Mutating a minibinder against a Filimonas response regulator

The target is a response regulator from Filimonas, possibly just one domain of it: MDTAHSEKKRILIIEDDTDECDLMAEHFSRYFRISGFVDNYDELMHLIQPEQPPQLILTSLNLPRKNGLEILQELKSNKNLQQIPVIIMSVSFPDFLKTQAMQMGASACVDKPELYSNYATFCKDIYNLTMQ

The starting binder is: MKTLAERLLEAGRSLGYPDDEAREYADELLRSAPSAKDAREYWNDEDDVDDDLLVSALRIMRERRER

This is the structural model for those sequences.
């Protein structure tokens, strides 16, 4: 499925690993307009622009202080943000946590690839999820 | 080595929950997974789920039940 170059969805990504951020920036830019990377929830809230909100939020599960489940809870409890799709990603994402996150309103839960060479496929799969 | 259910019970204790309540919340969380029965017998050789995440999962489960 081809991406219209002028119609890319805006995404915000919450990830504290700079190497993973670099990989995602390389491979996601093909499919999305990346509004930014933040490494915590407080920075996320400062980066969101009411006039041009993100159309997707992608968060890592394992984050210090406020993890991806807590971020999901906060986003879905916020009347102004609850409509934004949230995808949670993790290495070896446990099934019981995927189930809980989906019940909390996550749009999808995905496993991060173990190999950097698989990030191109990972990013394409995320894009395909957002086209449904 | 601890099972996932034992780790969730400990997470409930860290939150100050009585053991009976912690066990009930842990059981409900594990039952919601596709293989909740097998999760109780899971031996965690992986370090892919830290205790803080388990604490958060259990607290959120309790909050959703009470509302």
């Amino acid at each position: 499925m081809d991406t219209a170059h002028s119609e890319k969805k805006r995404i915000l990504i919450i990830e504290d690993d700079t190497d993973e951020c670099d990989l995602m920036a390389e491979h996601f830019s093909r499919y999305f307009r990346i509004s930014g990377f933040v490494d915590n929830y407080d920075e996320l809230m400062h980066l969101i622009q009411p006039e041009q909100p993100p159309q997707l939020i992608l968060t890592s599960l394992n984050l210090p202080r406020k993890n991806g489940l807590e971020i999901l809870q906060e986003l879905k409890s916020n009347k102004n943000l609850q409509q934004i799709p949230v995808i949670i990603m993790s290495v070896s994402f446990p099934d019981f946590l995927k189930t809980q996150a989906m019940q909390m309103g996550a749009s999808a839960c995905v496993d991060k690839p173990e190999l950097y060479s698989n990030y191109a496929t990972f990013c394409k799969d995320i894009y395909n999820l957002t086209m449904q | 080595m601890k099972t996932l259910a034992e780790r969730l019970l400990e997470a409930g204790r860290s939150l100050g929950y009585p053991d009976d309540e912690a066990r009930e919340y842990a059981d409900e969380l594990l039952r919601s997974a596709p293989s909740a029965k097998d999760a109780r017998e899971y031996w965690n050789d992986e370090d892919d789920v830290d205790d803080d995440l388990l604490v958060s999962a259990l607290r959120i489960m309790r909050e959703r039940r009470e509302r």

All structures and binding outcomes here are computed predictions, with no affinity measurements behind them.

The first mutant carries L29H, L53G and E63D. Predicted binding is far weaker than for the starting design, our baseline, and no reliable pose emerges. In the baseline, L29 lies against target F96 and Q100, E63 hydrogen-bonds to target Q73, and helix 4's L53 nestles among target L61, N67, L69 and L97. Glycine would empty that greasy site and loosen the helix, making it a likely culprit.

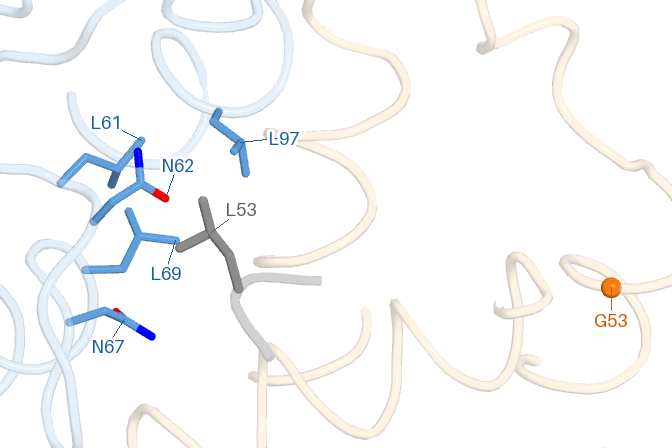
L53G overlaid on the baseline pose near target L61, N67, L69 and L97, with the old side chain gray, the new one orange and target residues blue. Each close-up shows one of several predicted models, with close polar atoms joined by dashes; the description keeps to bonds found in a majority of the models.

Next come L29Y, A33K, A57S and I60V. Predicted binding is much weaker, without a dependable pose. Baseline A33 touches target F96, A57's backbone hydrogen-bonds to target Q100, and I60 covers target L69, Q73 and M104. Valine may underfill that patch, while lysine brings charge beside an aromatic ring.

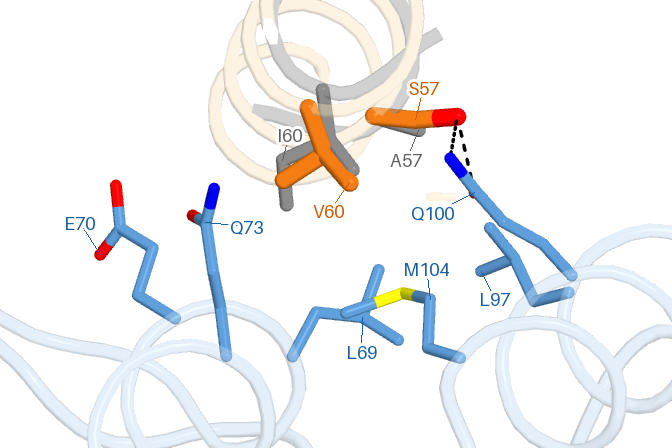
I60V and A57S with target L69, Q73, Q100 and M104.

With L29W, D52F and M61E, modelled binding is far weaker. W29 keeps target F96 and trades Q100 for T99, while F52 spreads over target R65, N67 and E70, where aspartate only grazed N67. Binder position 61 stays marginal. However, L30 and A33 both leave target F96, which may outweigh the added contacts.

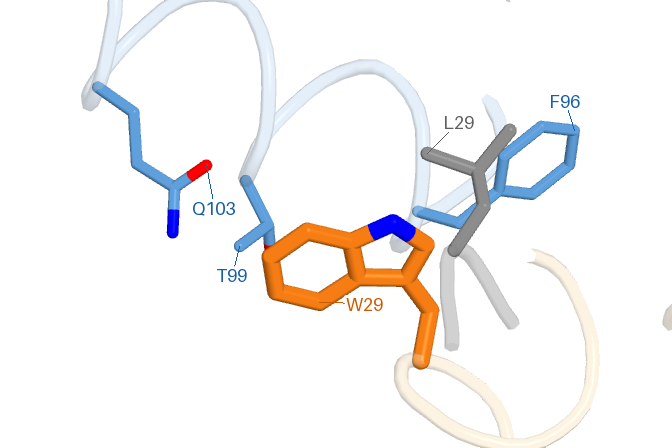
L29W near target F96, T99 and Q103, with the old binder overlaid on the new pose.

S32L, R59L and E63P give much weaker predicted binding and no trustworthy pose. S32 only skims the target, but leucine cannot replace R59's salt bridge to target E70. Proline removes the side chain that bonds to target Q73 and probably disrupts helix 4.

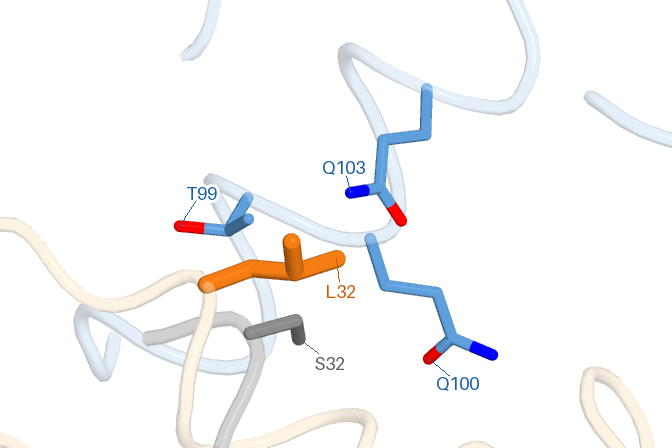
S32L overlaid on the baseline pose near target T99, Q100 and Q103.

For L4I, L54V and A57S, the prediction is weaker binding. I4 still meets target F96, and S57 adds a hydrogen bond to target Q100. But the shorter V54 no longer reaches F96, and binder L30 and A33 lose it too. The new bond apparently cannot pay for that lost hydrophobic cover.

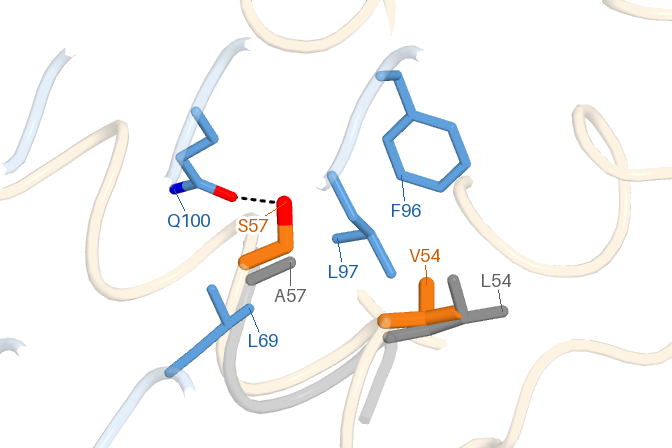
A57S and L54V with target F96, L97 and Q100.

S32H, P34Y and D48Y leave predicted binding about the same. H32 settles against target T99, Y34 loses proline's faint touch there, and Y48 only brushes target S92, where aspartate packed. A33 also leaves target F96. These rim changes may be minor or may cancel out, and the baseline stays.

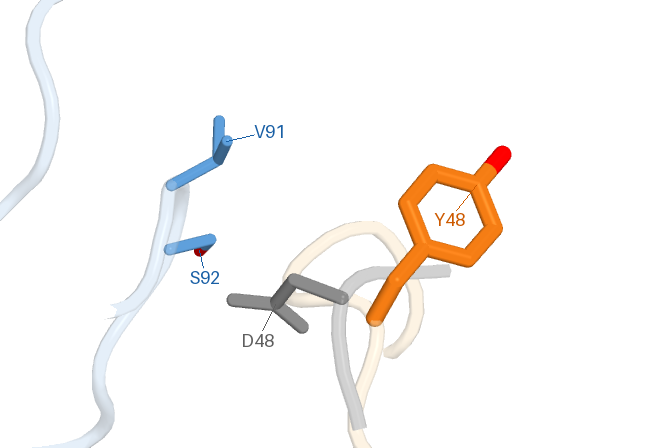
D48Y beside target V91 and S92.

The mutant with L29H, I60N and E63N is predicted to bind far more weakly, and its placement is uncertain. Asparagine at 60 would set a polar amide against hydrophobic target L69 and M104. The other mutations could also disturb contacts with target F96 and Q73.

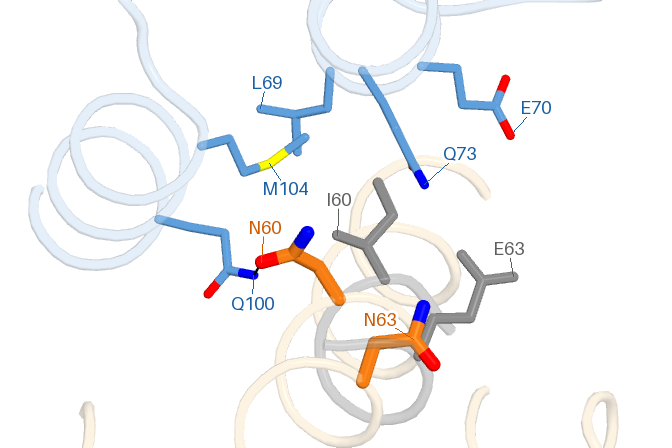
I60N and E63N near target L69, Q73 and M104.

Combining L29W, A39P, M61H and R67Q makes predicted binding stronger, so this becomes the baseline. W29 rests on target F96, and although A33 loses that ring, binder Y25 now packs against it and hydrogen-bonds to target Q100. H61 hardly meets the target, and P39 and Q67 have no steady contact. Recruiting Y25 may be the benefit. L29W also appeared in a much weaker mutant, so its context evidently matters.

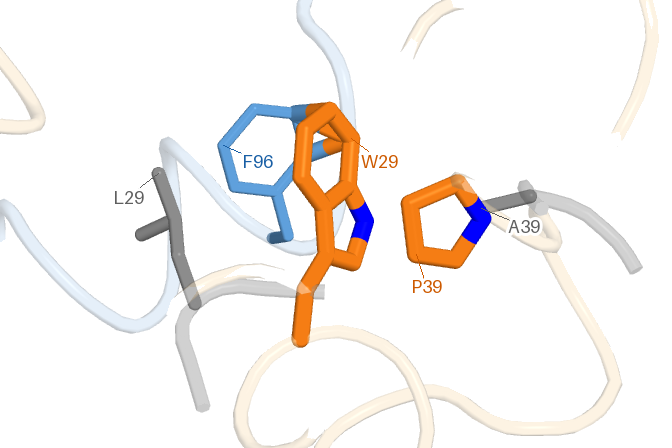
L29W and A39P with target F96, the old binder overlaid on the new pose.

L53D, S56N, R59I and I60V make modelled binding far weaker, with no convincing pose. Aspartate would bury a charge among the target leucines that surround L53. Meanwhile S56's hydrogen bonds to target N67 and E70 are put at risk, isoleucine cannot form the E70 salt bridge, and valine shortens the reach at 60.

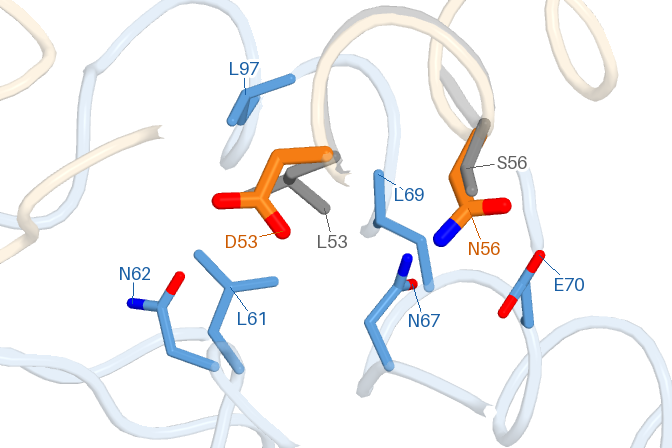
L53D and S56N overlaid on the baseline pose near target L61, N67, L69, E70 and L97.

With L53E, L54M and R64P, predicted binding is again much weaker and the pose unresolved. Glutamate brings the same charge problem to position 53. L54 only grazes target F96 in this baseline, but R64 lies on target M104 and hydrogen-bonds to the Q103 backbone, a bond proline cannot supply.

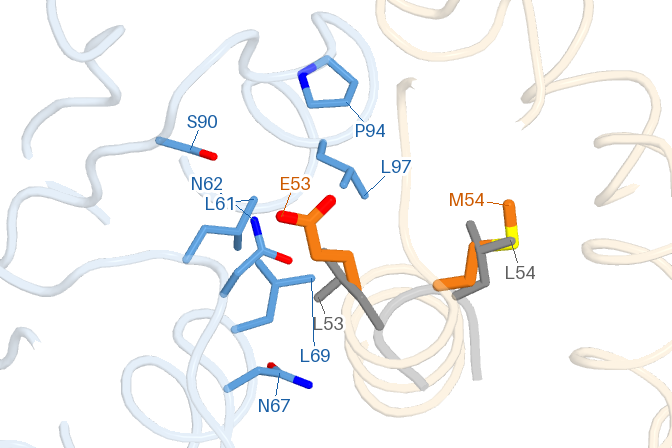
L53E and L54M overlaid on the baseline pose near target L61, L69, P94 and L97.

E46Q, R59Y and R64Y yield far weaker predicted binding and no reliable pose. Loop residue E46 scarcely reaches target S92, so the helix 4 arginines are likelier to matter. Tyrosine lacks the charge to pair with target E70 and the flexibility that lets R64 reach the Q103 backbone.

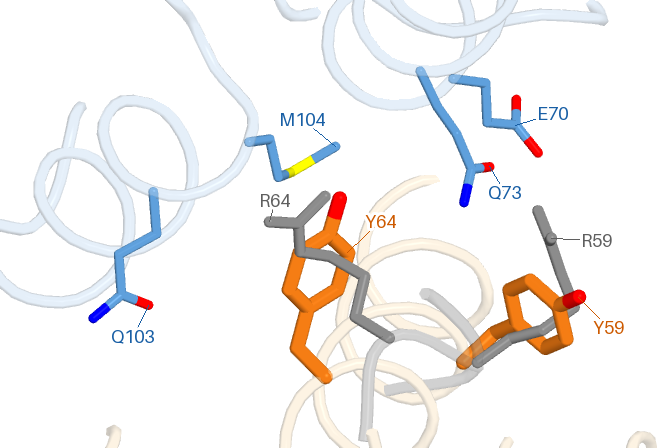
R64Y and R59Y with target E70, Q103 and M104.

The next mutant has E46R, L53Y, I60L and R64Q. It is predicted to bind much more weakly, with no settled placement. Tyrosine may be too bulky for L53's site between the target leucines, and leucine branches differently from I60 against target L69 and M104. Shape could matter as well as hydrophobicity, though neither mutation is tested alone.

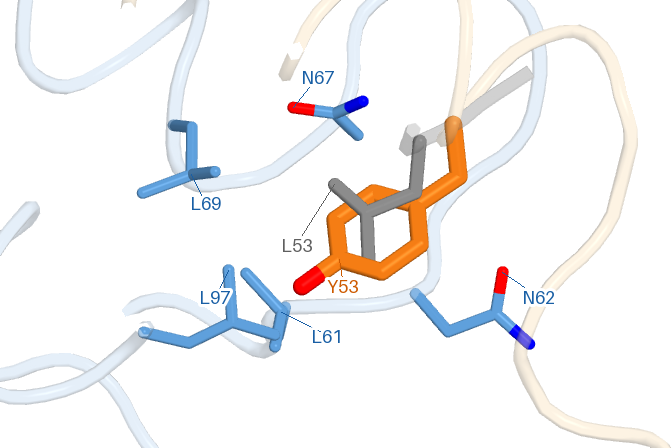
L53Y near target L61, N67, L69 and L97.

A57M, I60Q, E63W and R64I lead to weaker predicted binding. M57 reaches target L97, and Q60 hydrogen-bonds to target Q73 and the L69 backbone. W63 and I64 pack around target M104 but give up the bonds to Q73 and Q103. Binder D48 and V49 lose contacts too. Burying a polar Q60 while sacrificing exposed hydrogen bonds may be a poor exchange.

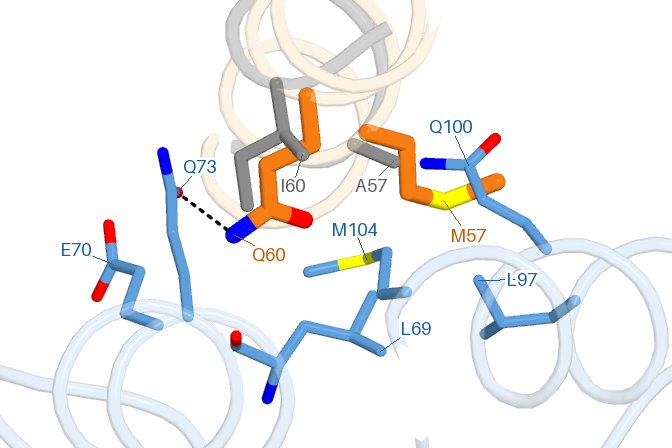
I60Q and A57M with target L69, Q73, L97 and M104.

With A5I, D45A and D50E, predicted binding is far stronger, and this mutant becomes the baseline. Direct contacts don't explain it: I5 and A45 make no steady ones, and E50 skims target N62 as aspartate did. Elsewhere, W29 gains packing on target D95 and a hydrogen bond to T99, and Y42 joins target F96, while D48 and V49 lose some contacts. The mutations may reseat the binder around F96, but none can be credited individually.

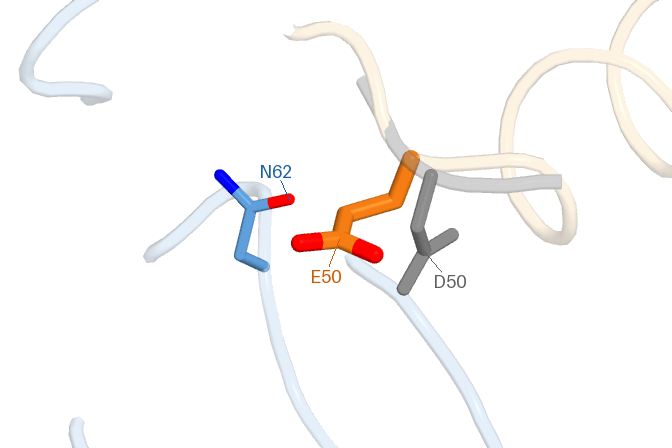
D50E beside target N62.

Y25L, W29L and S56R make computed binding much weaker. L25 loses target F96 and Q100, while L29 meets both but gives up D95 and T99. R56 forms a salt bridge with target E70 and bonds to the R65 backbone, yet both S56 and D52 forfeit their hydrogen bonds to target N67, and L53 leaves target L69. The new ion pair seems insufficient to offset all this.

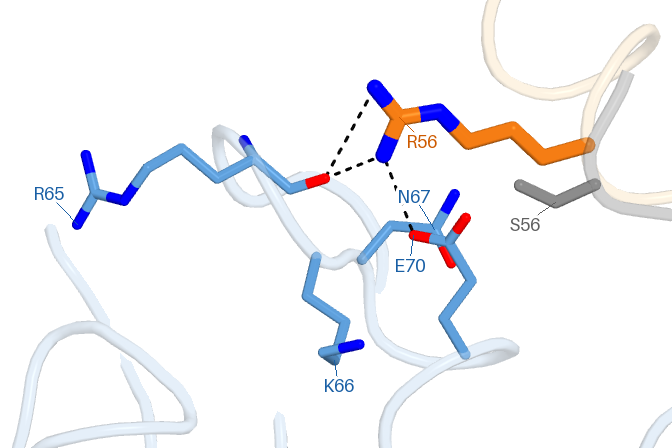
S56R with target R65, N67 and E70.

For Y25A, E50M, S56T and A57L, binding is predicted to be far weaker, with no dependable pose. Alanine removes the ring and hydroxyl that engage target F96 and Q100. Threonine and leucine add bulk where helix 4 runs close to target E70 and Q100, and might crowd it. E50 has little contact to lose.

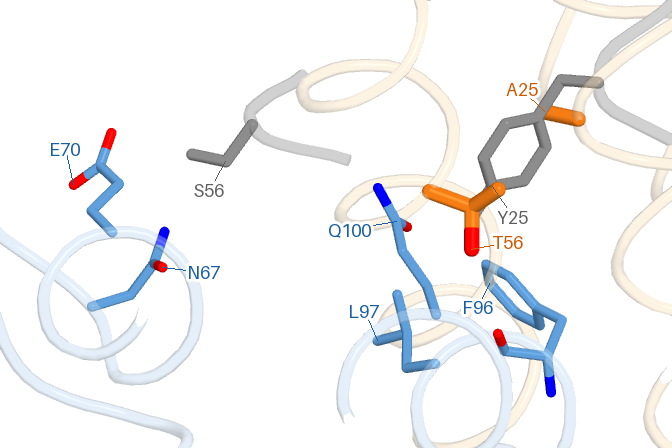
Y25A and S56T overlaid on the baseline pose near target N67, E70, F96 and Q100.

W29L, E50D and H61Q give weaker predicted binding. Q61 gains a hydrogen bond to target Q100, L30 and A33 return to target F96, and position 50 remains peripheral. But L29 lacks tryptophan's contacts with target D95 and T99, and Y25 disengages although it is unchanged. This suggests that W29 helps hold Y25 at the interface.

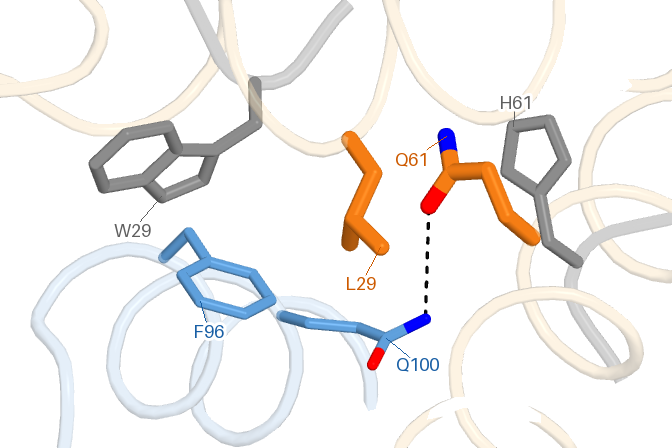
W29L and H61Q with target F96 and Q100, the old binder overlaid on the new pose.

With Y25L, W29L, E46L and I60A, modelled binding is far weaker. L46 newly reaches target P94 and F96, but binder positions 25, 29 and 43 all lose F96. A60 keeps only target M104, letting go of L69 and Q73, and L53 loses target L97. Both hydrophobic regions seem to be underfilled.

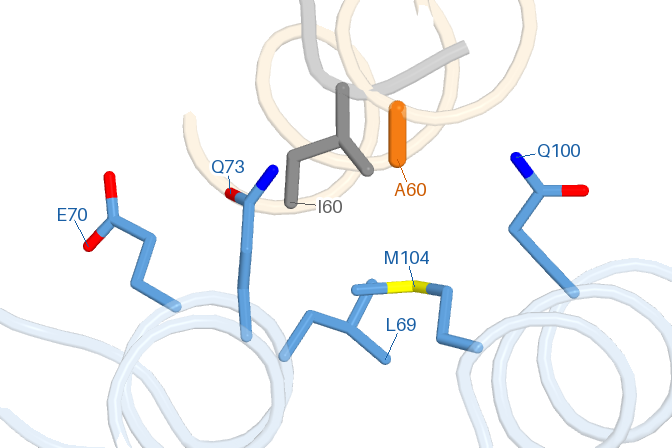
I60A with target L69, Q73 and M104.

E50L, D52Q and R59K produce much weaker predicted binding. L50 drifts from target N62, Q52 loses aspartate's hydrogen bond to target N67, and K59 makes no steady contact despite keeping the charge. Arginine's reach and broad guanidinium group may be what secures target E70. Y25 and W29 also shed contacts, suggesting a wider shift.

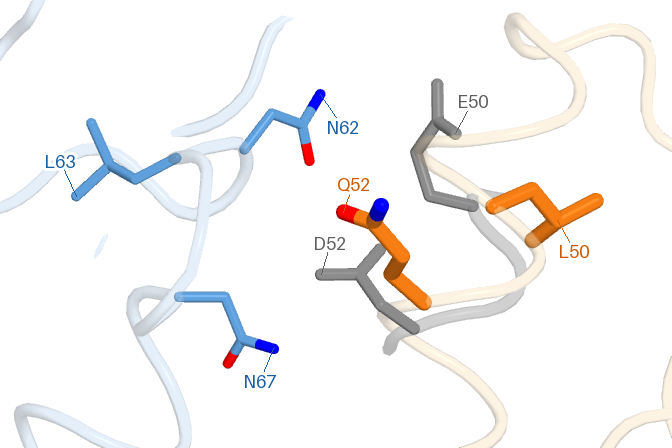
D52Q and E50L with target N62, L63 and N67.

The best design overall combines L29W, A39P, M61H and R67Q with A5I, D45A and D50E. It has a confidently modelled interface and far stronger predicted binding than the start: MKTLIERLLEAGRSLGYPDDEAREYADEWLRSAPSAKDPREYWNAEDDVEDDLLVSALRIHRERREQ

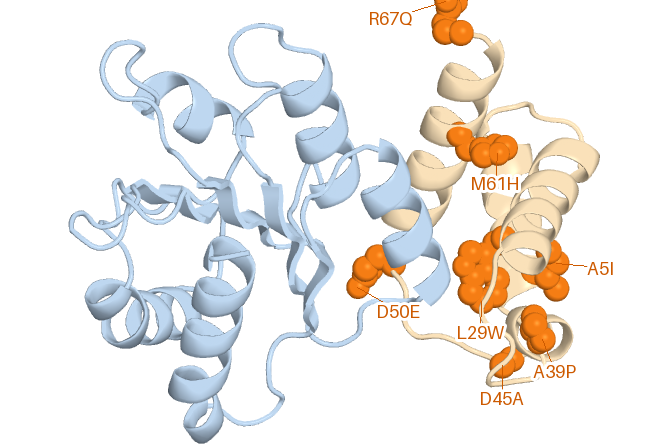
The final complex, with the target pale blue, the binder pale orange and side chains that differ from the start as orange spheres.

Every mutant changes several positions, so the preferences for this target are inferences. The predictions favor enclosing target F96 with binder aromatics Y25, W29, Y42 and W43, backed by L4 and L54, with Y25 and W29 also hydrogen-bonding to target Q100 and T99. On helix 4, they favor medium aliphatic side chains: leucine at 53 for target L61, L69 and L97, and isoleucine at 60 for L69 and M104.

Around those anchors, the predictions favor aspartate at 52 for target N67, small residues at 56 and 57, arginine at 59 for target E70, glutamate at 63 for target Q73 and arginine at 64 for the target's Q103 backbone. They argue against charge, glycine or a bulky ring at 53, smaller or polar residues at 60, proline in helix 4, and trading away the aromatic cover on target F96 for an extra contact elsewhere.